Biochemist: The target is an IS200/IS605 family transposase, with this sequence: MGDNPQTWTRLRSTRHVKYWCAYHFVWVPKYRRDVLINGVREYAREVLSQILKELGCEPLALEVMPDHVHVFTICPPRHSPSYVARYLKGKSARKILQKFPELRARVKSGKLWSRSYFVATVGNVTADVVRKYVEEQWKHEED

The starting minibinder is: DEMEEEAIEVIEEVLETFDFSEEEREYFERVIRALRAGDKREAVKAIRDNTRFIVHYLDDHGDELSEEDQQLLLKLSTILIFVKERLIKALQQ

The predicted pose of the binder on its target:
Amino acid sequence: MGDNPQTWTRLRSTRHVKYWCAYHFVWVPKYRRDVLINGVREYAREVLSQILKELGCEPLALEVMPDHVHVFTICPPRHSPSYVARYLKGKSARKILQKFPELRARVKSGKLWSRSYFVATVGNVTADVVRKYVEEQWKHEED
Amino acid sequence: DEMEEEAIEVIEEVLETFDFSEEEREYFERVIRALRAGDKREAVKAIRDNTRFIVHYLDDHGDELSEEDQQLLLKLSTILIFVKERLIKALQQ
């Protein structure tokens, strides 16, 4: 019964303590086309942030470039990275093509995104930076 | 700065791990030069180009890379993007 491995829980007795997973997702438009430009780029940032918040995630940074996307987000442990990626990509594609129907002519396959994606958990150094950033958001001033 | 020093260290690890051509190595070496020179505007541009190269490399070769190598490239991409964010904020002041 005793001690639980430190990596799995920080729970004290009956206290509710969430541990959060930080991820870096990367994916590209179908055929790596330069479609994320101008208004599409700005809307993609907005919609990805909105969808992440709907999932209960906390977007840390969103880098939308003409031919690729980086998403840095903290997510609750109930969501696997594959679930987050599929939900983000699926819903964002529908919203973006709905707002910019002219893109449908450029995406002949009917798909905005390539099927694949890459994901990493935020590592030792980057996890420390992200954690300090989050902690500073909650801790404003010294006396 | 500590994060910039970490970026340089990880770039050097990437360059030792991957057999890049001279042209491909330049994406990474350009970042090192800009950071060491304290040239914030050049560093932002170099990082943008380097992170784009990393994404293209993953997209082109990801199926052939070991998980460890993919994770190393993604780790570097993460550090570089946060370094770029700090540099952009510094340039706006």

Structural biologist: Every structure and binding effect we discuss is computed, not measured.

Biochemist: What do Arg52Phe and Val55Trp do in the binder's helix 3?

Structural biologist: They are predicted to impair binding severely. In the starting design, our template, Arg52 forms a salt bridge with target Asp67, and Val55 rests against target Val26 and His68. The mutant has no reliable pose; lost charge pairing or added bulk could be responsible.

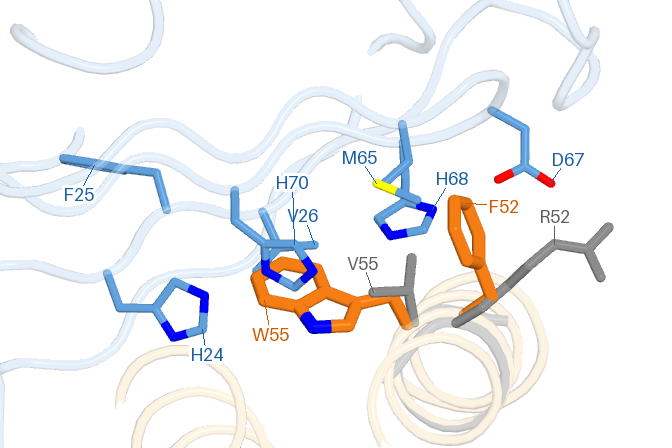
Val55Trp and Arg52Phe overlaid on the template's pose near target Val26, Asp67 and His68, with old side chains gray, new ones orange and target residues blue. These views use one predicted model apiece and draw its polar contacts as dashes; the discussion ignores those that don't recur across predictions.

Biochemist: And Leu58Tyr in helix 3 with Ile79Ala in helix 4?

Structural biologist: Binding is predicted to be greatly impaired. The template's Leu58 lies against target Phe118, and its Ile79 against target Thr126. One hydrophobic contact residue grows while the other shrinks, but without a dependable pose I can't separate their effects.

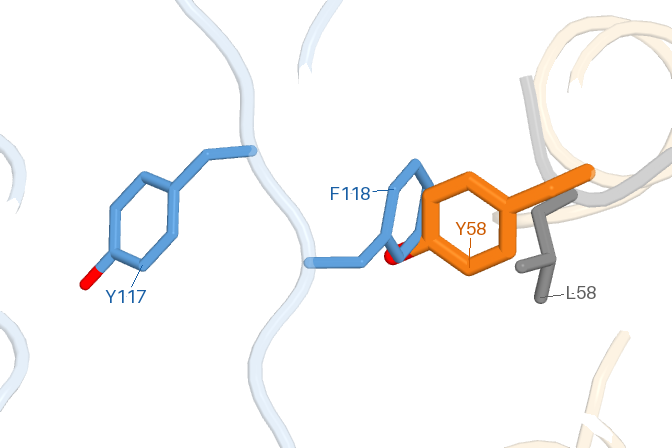
Leu58Tyr overlaid on the template's pose beside target Tyr117 and Phe118.

Biochemist: How about Ser77His and Thr78Arg in helix 4?

Structural biologist: The pair is predicted to impair binding sharply. Binder Ser77 grazes target His24 and His70, while Thr78 hydrogen-bonds to His24 and nestles against target Phe72 and Thr126. The mutant's placement is uncertain; perhaps these larger side chains lack room.

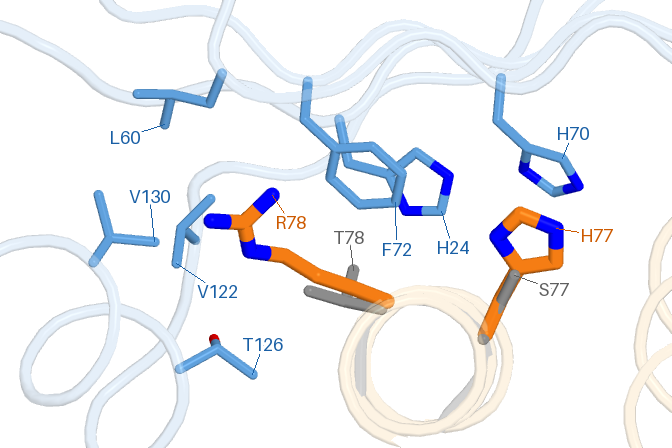
Thr78Arg and Ser77His overlaid on the template's pose near target His24, His70 and Phe72.

Biochemist: What about Glu6Lys in helix 1?

Structural biologist: That is predicted to improve binding, so it enters the template. Glu6 leans on target Val125, whereas lysine only brushes Val125 and Val129. Elsewhere, binder Met3 gains contact with target Lys132, and binder Ile79 with Val129. Any benefit may be indirect, since the lysine itself contributes little contact.

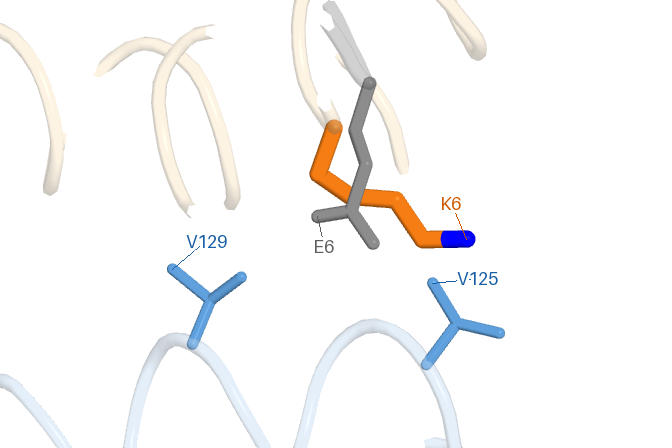
Glu6Lys beside target Val125 and Val129.

Biochemist: Then Thr51Asp in helix 3 with Lys75Asp in helix 4?

Structural biologist: Together they are predicted to improve binding, and both join the template. Thr51 has no stable partner, but Asp51 hydrogen-bonds to target His68 and His70; a carboxylate is a good acceptor for histidine. Asp75 keeps the lysine's contact with target Val125 and adds Thr126. Binder Gln71 loses a hydrogen bond to the target backbone. The histidine bonds are an appealing explanation, though neither swap is isolated.

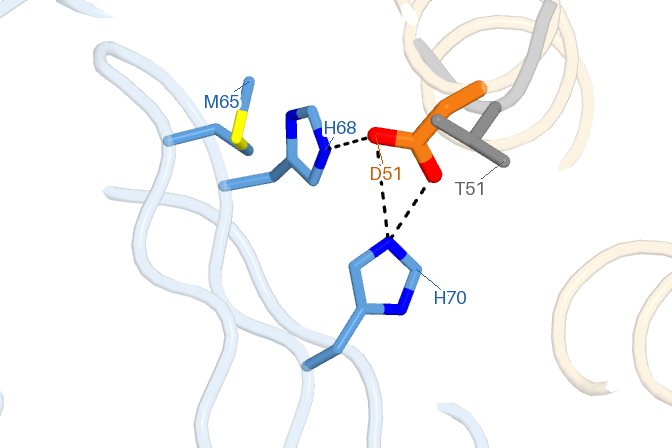
Thr51Asp near target Met65, His68 and His70.

Biochemist: What happens with Leu58Ser alone?

Structural biologist: It is predicted to impair binding heavily. Serine still touches target Phe118, and binder Asp59 now does too, so the contacts alone don't explain it. I infer that a small polar side chain covers that aromatic ring less well than leucine.

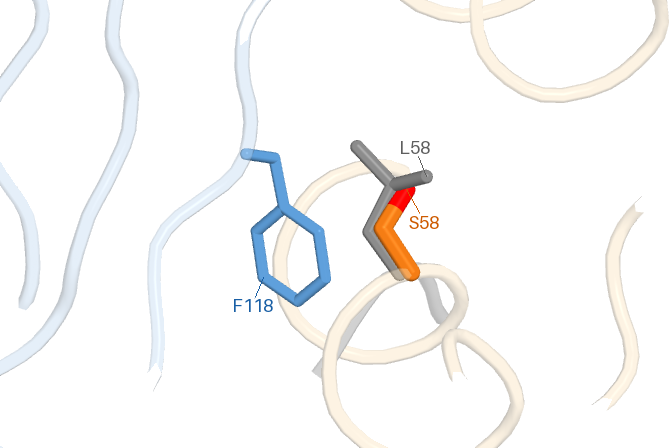
Leu58Ser beside target Phe118.

Biochemist: And Val55Ser with Ile79Glu?

Structural biologist: These are predicted to impair binding badly. The binder adopts a different pose, where neither new residue holds a steady contact. Valine's packing against target Val26 and His68 is gone, as is isoleucine's against target Thr126. Polar replacements probably serve those surfaces poorly.

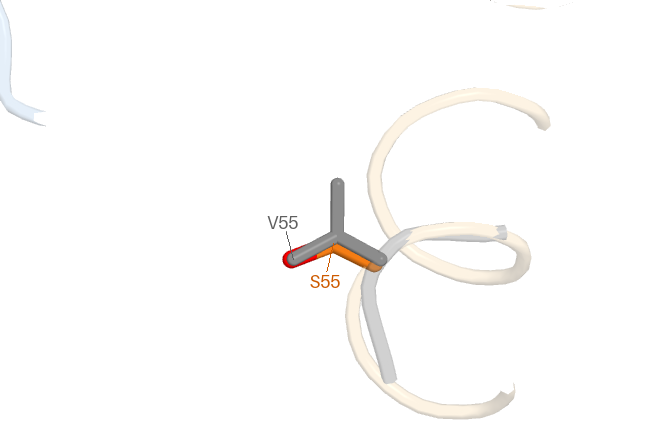
Val55Ser, with the old binder overlaid on the new pose.

Biochemist: What does Glu64Arg in helix 3 do?

Structural biologist: It is predicted to leave binding essentially unchanged, and the template keeps glutamate. Neither side chain engages the target consistently, which probably explains why reversing the charge matters so little.

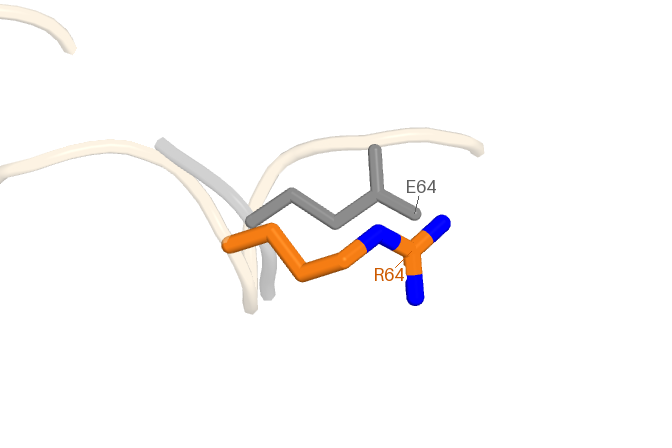
Glu64Arg, with no target residue close enough to draw.

Biochemist: How do His56Phe and Asp59Asn fare, also in helix 3?

Structural biologist: They are predicted to impair binding. Binder His56 hydrogen-bonds to target Asp67 and, through a backbone bond, to target Arg32. Phenylalanine touches both, plus Val28, without those bonds. Neutral Asn59 gives up aspartate's salt bridge to Arg32. This patch seems to favor polar pairing over extra packing.

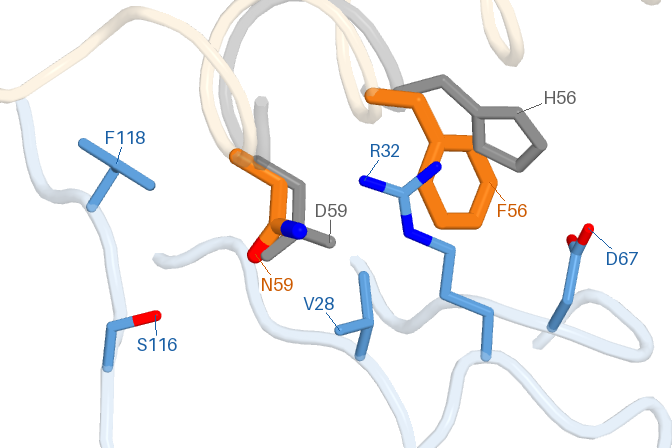
His56Phe and Asp59Asn near target Val28, Arg32 and Asp67.

Biochemist: And Leu74Phe in helix 4?

Structural biologist: The swap is predicted to impair binding. Leucine sits against target Phe118, Val119 and Ala120. Phenylalanine keeps those and reaches target His24 and Val26, but binder Lys89 loses its hydrogen bond to target Gln137. The larger side chain may nudge the helix, so more contact needn't mean a better fit.

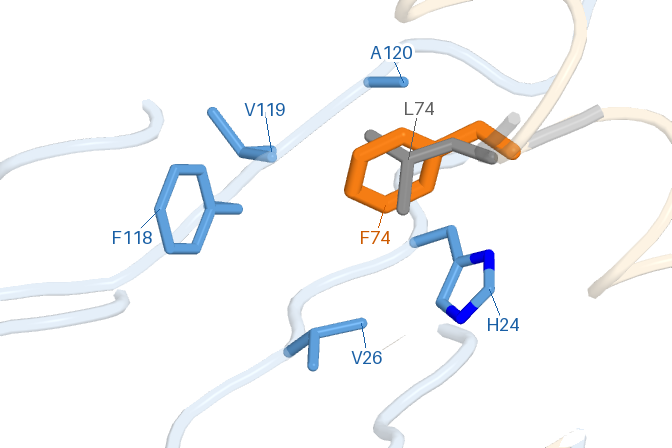
Leu74Phe among target His24, Val26, Phe118, Val119 and Ala120.

Biochemist: What about Asp51Thr with Ile81Leu in helix 4?

Structural biologist: Here binding is predicted to be strongly impaired. Thr51 merely skims target His70, losing aspartate's bonds to the histidines. Binder residue 81 shifts from target His70 and Phe72 to Ala61 and Glu63. Leucine is as hydrophobic as isoleucine but branches differently, so either swap could contribute.

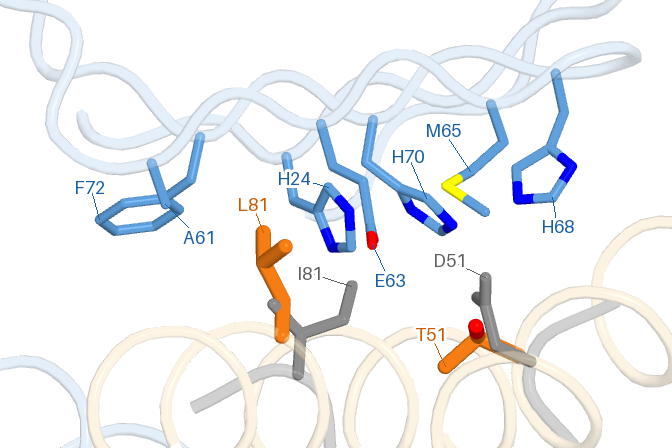
Ile81Leu and Asp51Thr near target Ala61, Glu63, His68, His70 and Phe72.

Biochemist: And Val55Asn by itself?

Structural biologist: That is predicted to impair binding drastically, and no trustworthy pose emerges. Asparagine is not much larger than valine, so I suspect its polar amide is a poor substitute against target Val26 and His68.

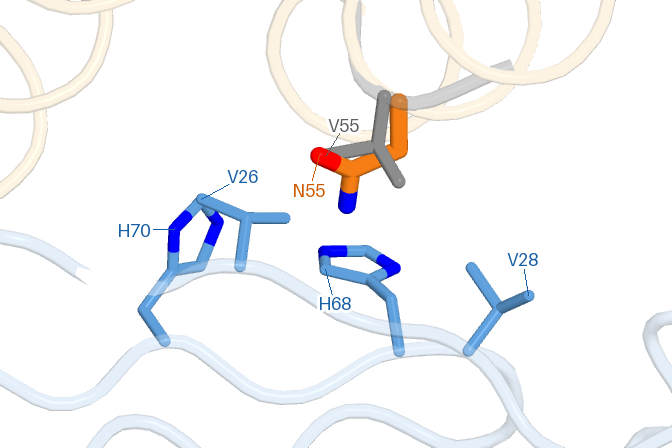
Val55Asn overlaid on the template's pose near target Val26, Val28, His68 and His70.

Biochemist: What comes of His56Glu with Arg86His in helix 4?

Structural biologist: The combination is predicted to impair binding. Glu56 still touches target Arg32, but histidine's hydrogen bonds disappear and a negative charge now sits near target Asp67. Binder residue 86 only grazes target Glu136 either way. Repulsion at 56 is plausible, though not isolated.

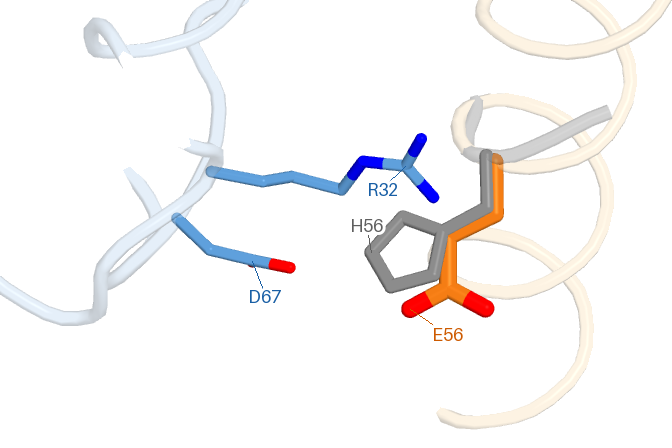
His56Glu beside target Arg32 and Asp67.

Biochemist: And Asp51Thr paired with Val55Met?

Structural biologist: This mutant is predicted to impair binding by a wide margin. Thr51 again lacks the bonds to target His68 and His70. Met55 retains valine's partners and extends to target Val28 and Phe118. That added reach doesn't rescue the mutant, but methionine's own effect remains unclear.

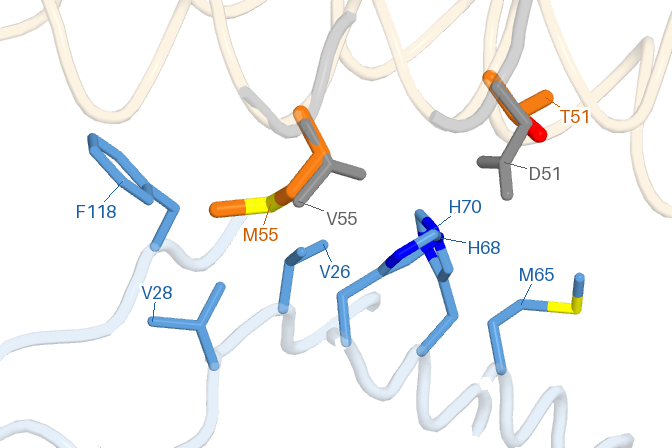
Val55Met and Asp51Thr near target Val26, Val28, His68, His70 and Phe118.

Biochemist: How about Asp60Glu in helix 3 with Ile81Ser?

Structural biologist: They are predicted to impair binding. Glu60 preserves the salt bridge to target Arg32. Ser81 hydrogen-bonds to target Glu63 and still touches Phe72, but loses His70. The new bond may not repay the loss of isoleucine's hydrophobic bulk.

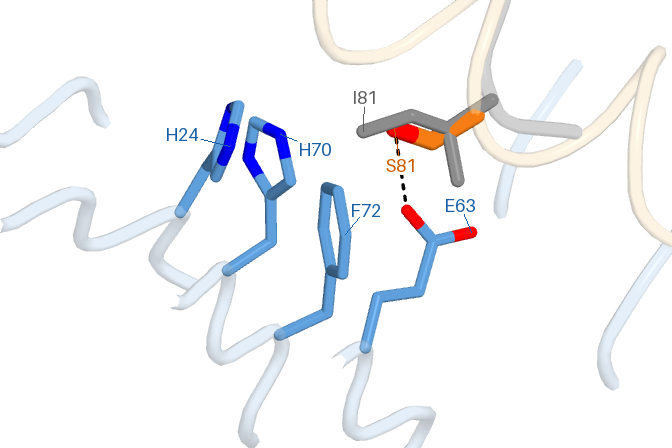
Ile81Ser near target His24, Glu63, His70 and Phe72.

Biochemist: What do Arg52Gln and Glu85Arg, in helices 3 and 4, do?

Structural biologist: They are predicted to improve binding, and the template takes both. Gln52 trades a salt bridge with target Asp67 for a hydrogen bond. Glu85 sits near target Glu63, negative against negative; Arg85 forms a salt bridge there, bonds to the backbone of target Leu62, and lies against Ala61 and Tyr133. Turning repulsion into attraction is the likely benefit, although the swaps come together.

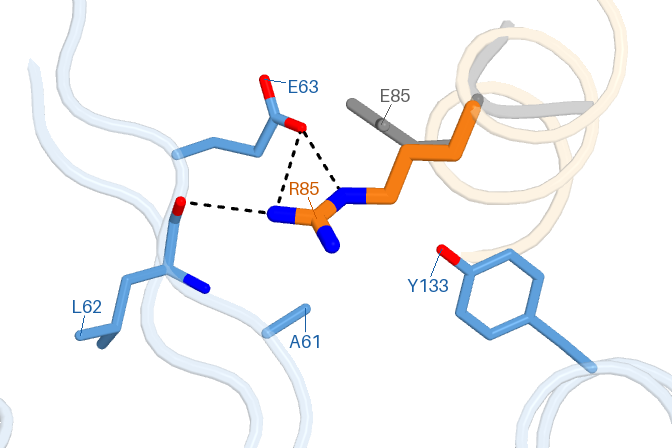
Glu85Arg among target Ala61, Leu62, Glu63 and Tyr133.

Biochemist: And Leu74Met with Ser77Ala?

Structural biologist: Binding is predicted to be markedly impaired. Met74 reaches target His24 and Val26, as phenylalanine does, but loses Val119. Ala77, like serine, has only glancing contact. Further along, binder Ile81 loses target Phe72, and binder Arg85 its bond to Leu62. Helix 4 may seat less well, through either swap.

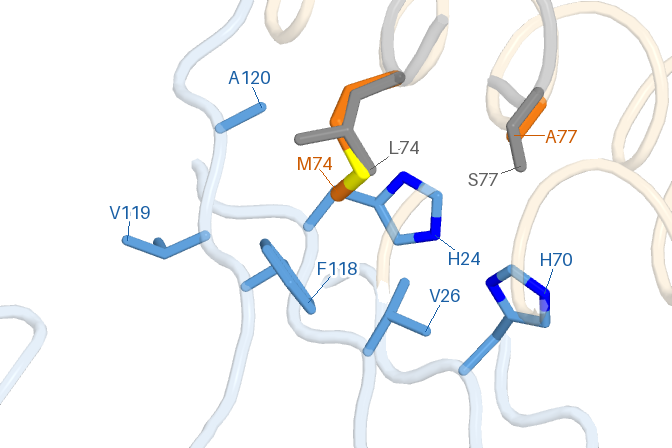
Leu74Met and Ser77Ala near target His24, Val26, His70, Phe118 and Val119.

Biochemist: What about Asp51Glu with Ser77Ala?

Structural biologist: That pair is predicted to impair binding severely, with no credible pose. Glutamate keeps the charge but may be too long for aspartate's bonds to target His68 and His70. Ser77Ala appears in both this mutant and the previous one, however, so losing that hydroxyl could matter despite its slight contact.

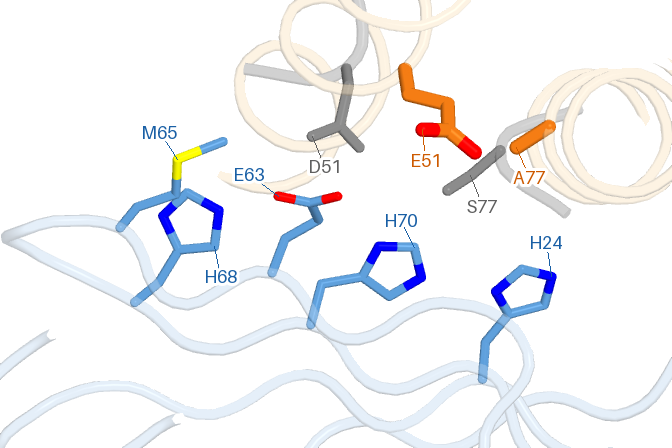
Asp51Glu and Ser77Ala near target His24, His68 and His70.

Biochemist: Which design comes out best overall?

Structural biologist: The template carrying Glu6Lys, Thr51Asp, Lys75Asp, Arg52Gln and Glu85Arg. It is predicted to bind far better than the start, with a confidently modelled interface. Its sequence is: DEMEEKAIEVIEEVLETFDFSEEEREYFERVIRALRAGDKREAVKAIRDNDQFIVHYLDDHGDELSEEDQQLLLDLSTILIFVKRRLIKALQQ

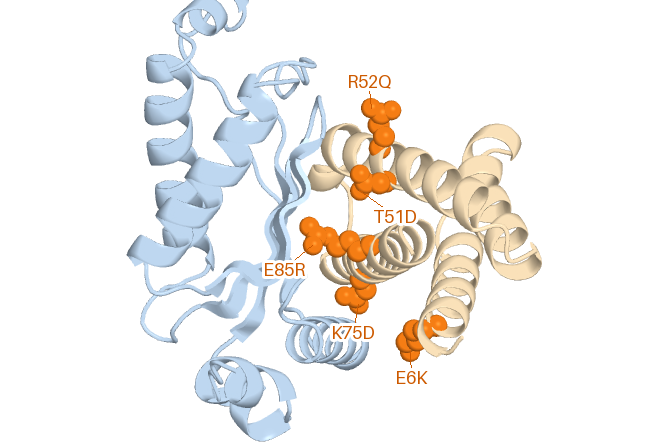
The final complex, with the target pale blue, the binder pale orange and side chains that differ from the start as orange spheres.

Biochemist: So what does this target want from a binder?

Structural biologist: The predictions favor a closely fitted hydrophobic core on helices 3 and 4: Val55 against target Val26 and His68, Leu58 and Leu74 against target Phe118, and Ile81 and Phe82 against target Phe72. Binder Thr78 adds a hydrogen bond to target His24, and Ile79 covers target Thr126.

Around that core, they favor matched polar partners: binder Asp51 for target His68 and His70, His56 and Gln52 for target Asp67, Asp59 and Asp60 for target Arg32, and Lys84 and Arg85 for target Glu63. Some of these preferences rest on paired swaps or modelled contacts alone.

They argue against polar side chains at binder positions 55 and 58, extra bulk at 74, and negative charges facing target Asp67 or Glu63, and they suggest caution in replacing Ser77. Shape and chemical match appear to count for more than simply touching more of the target.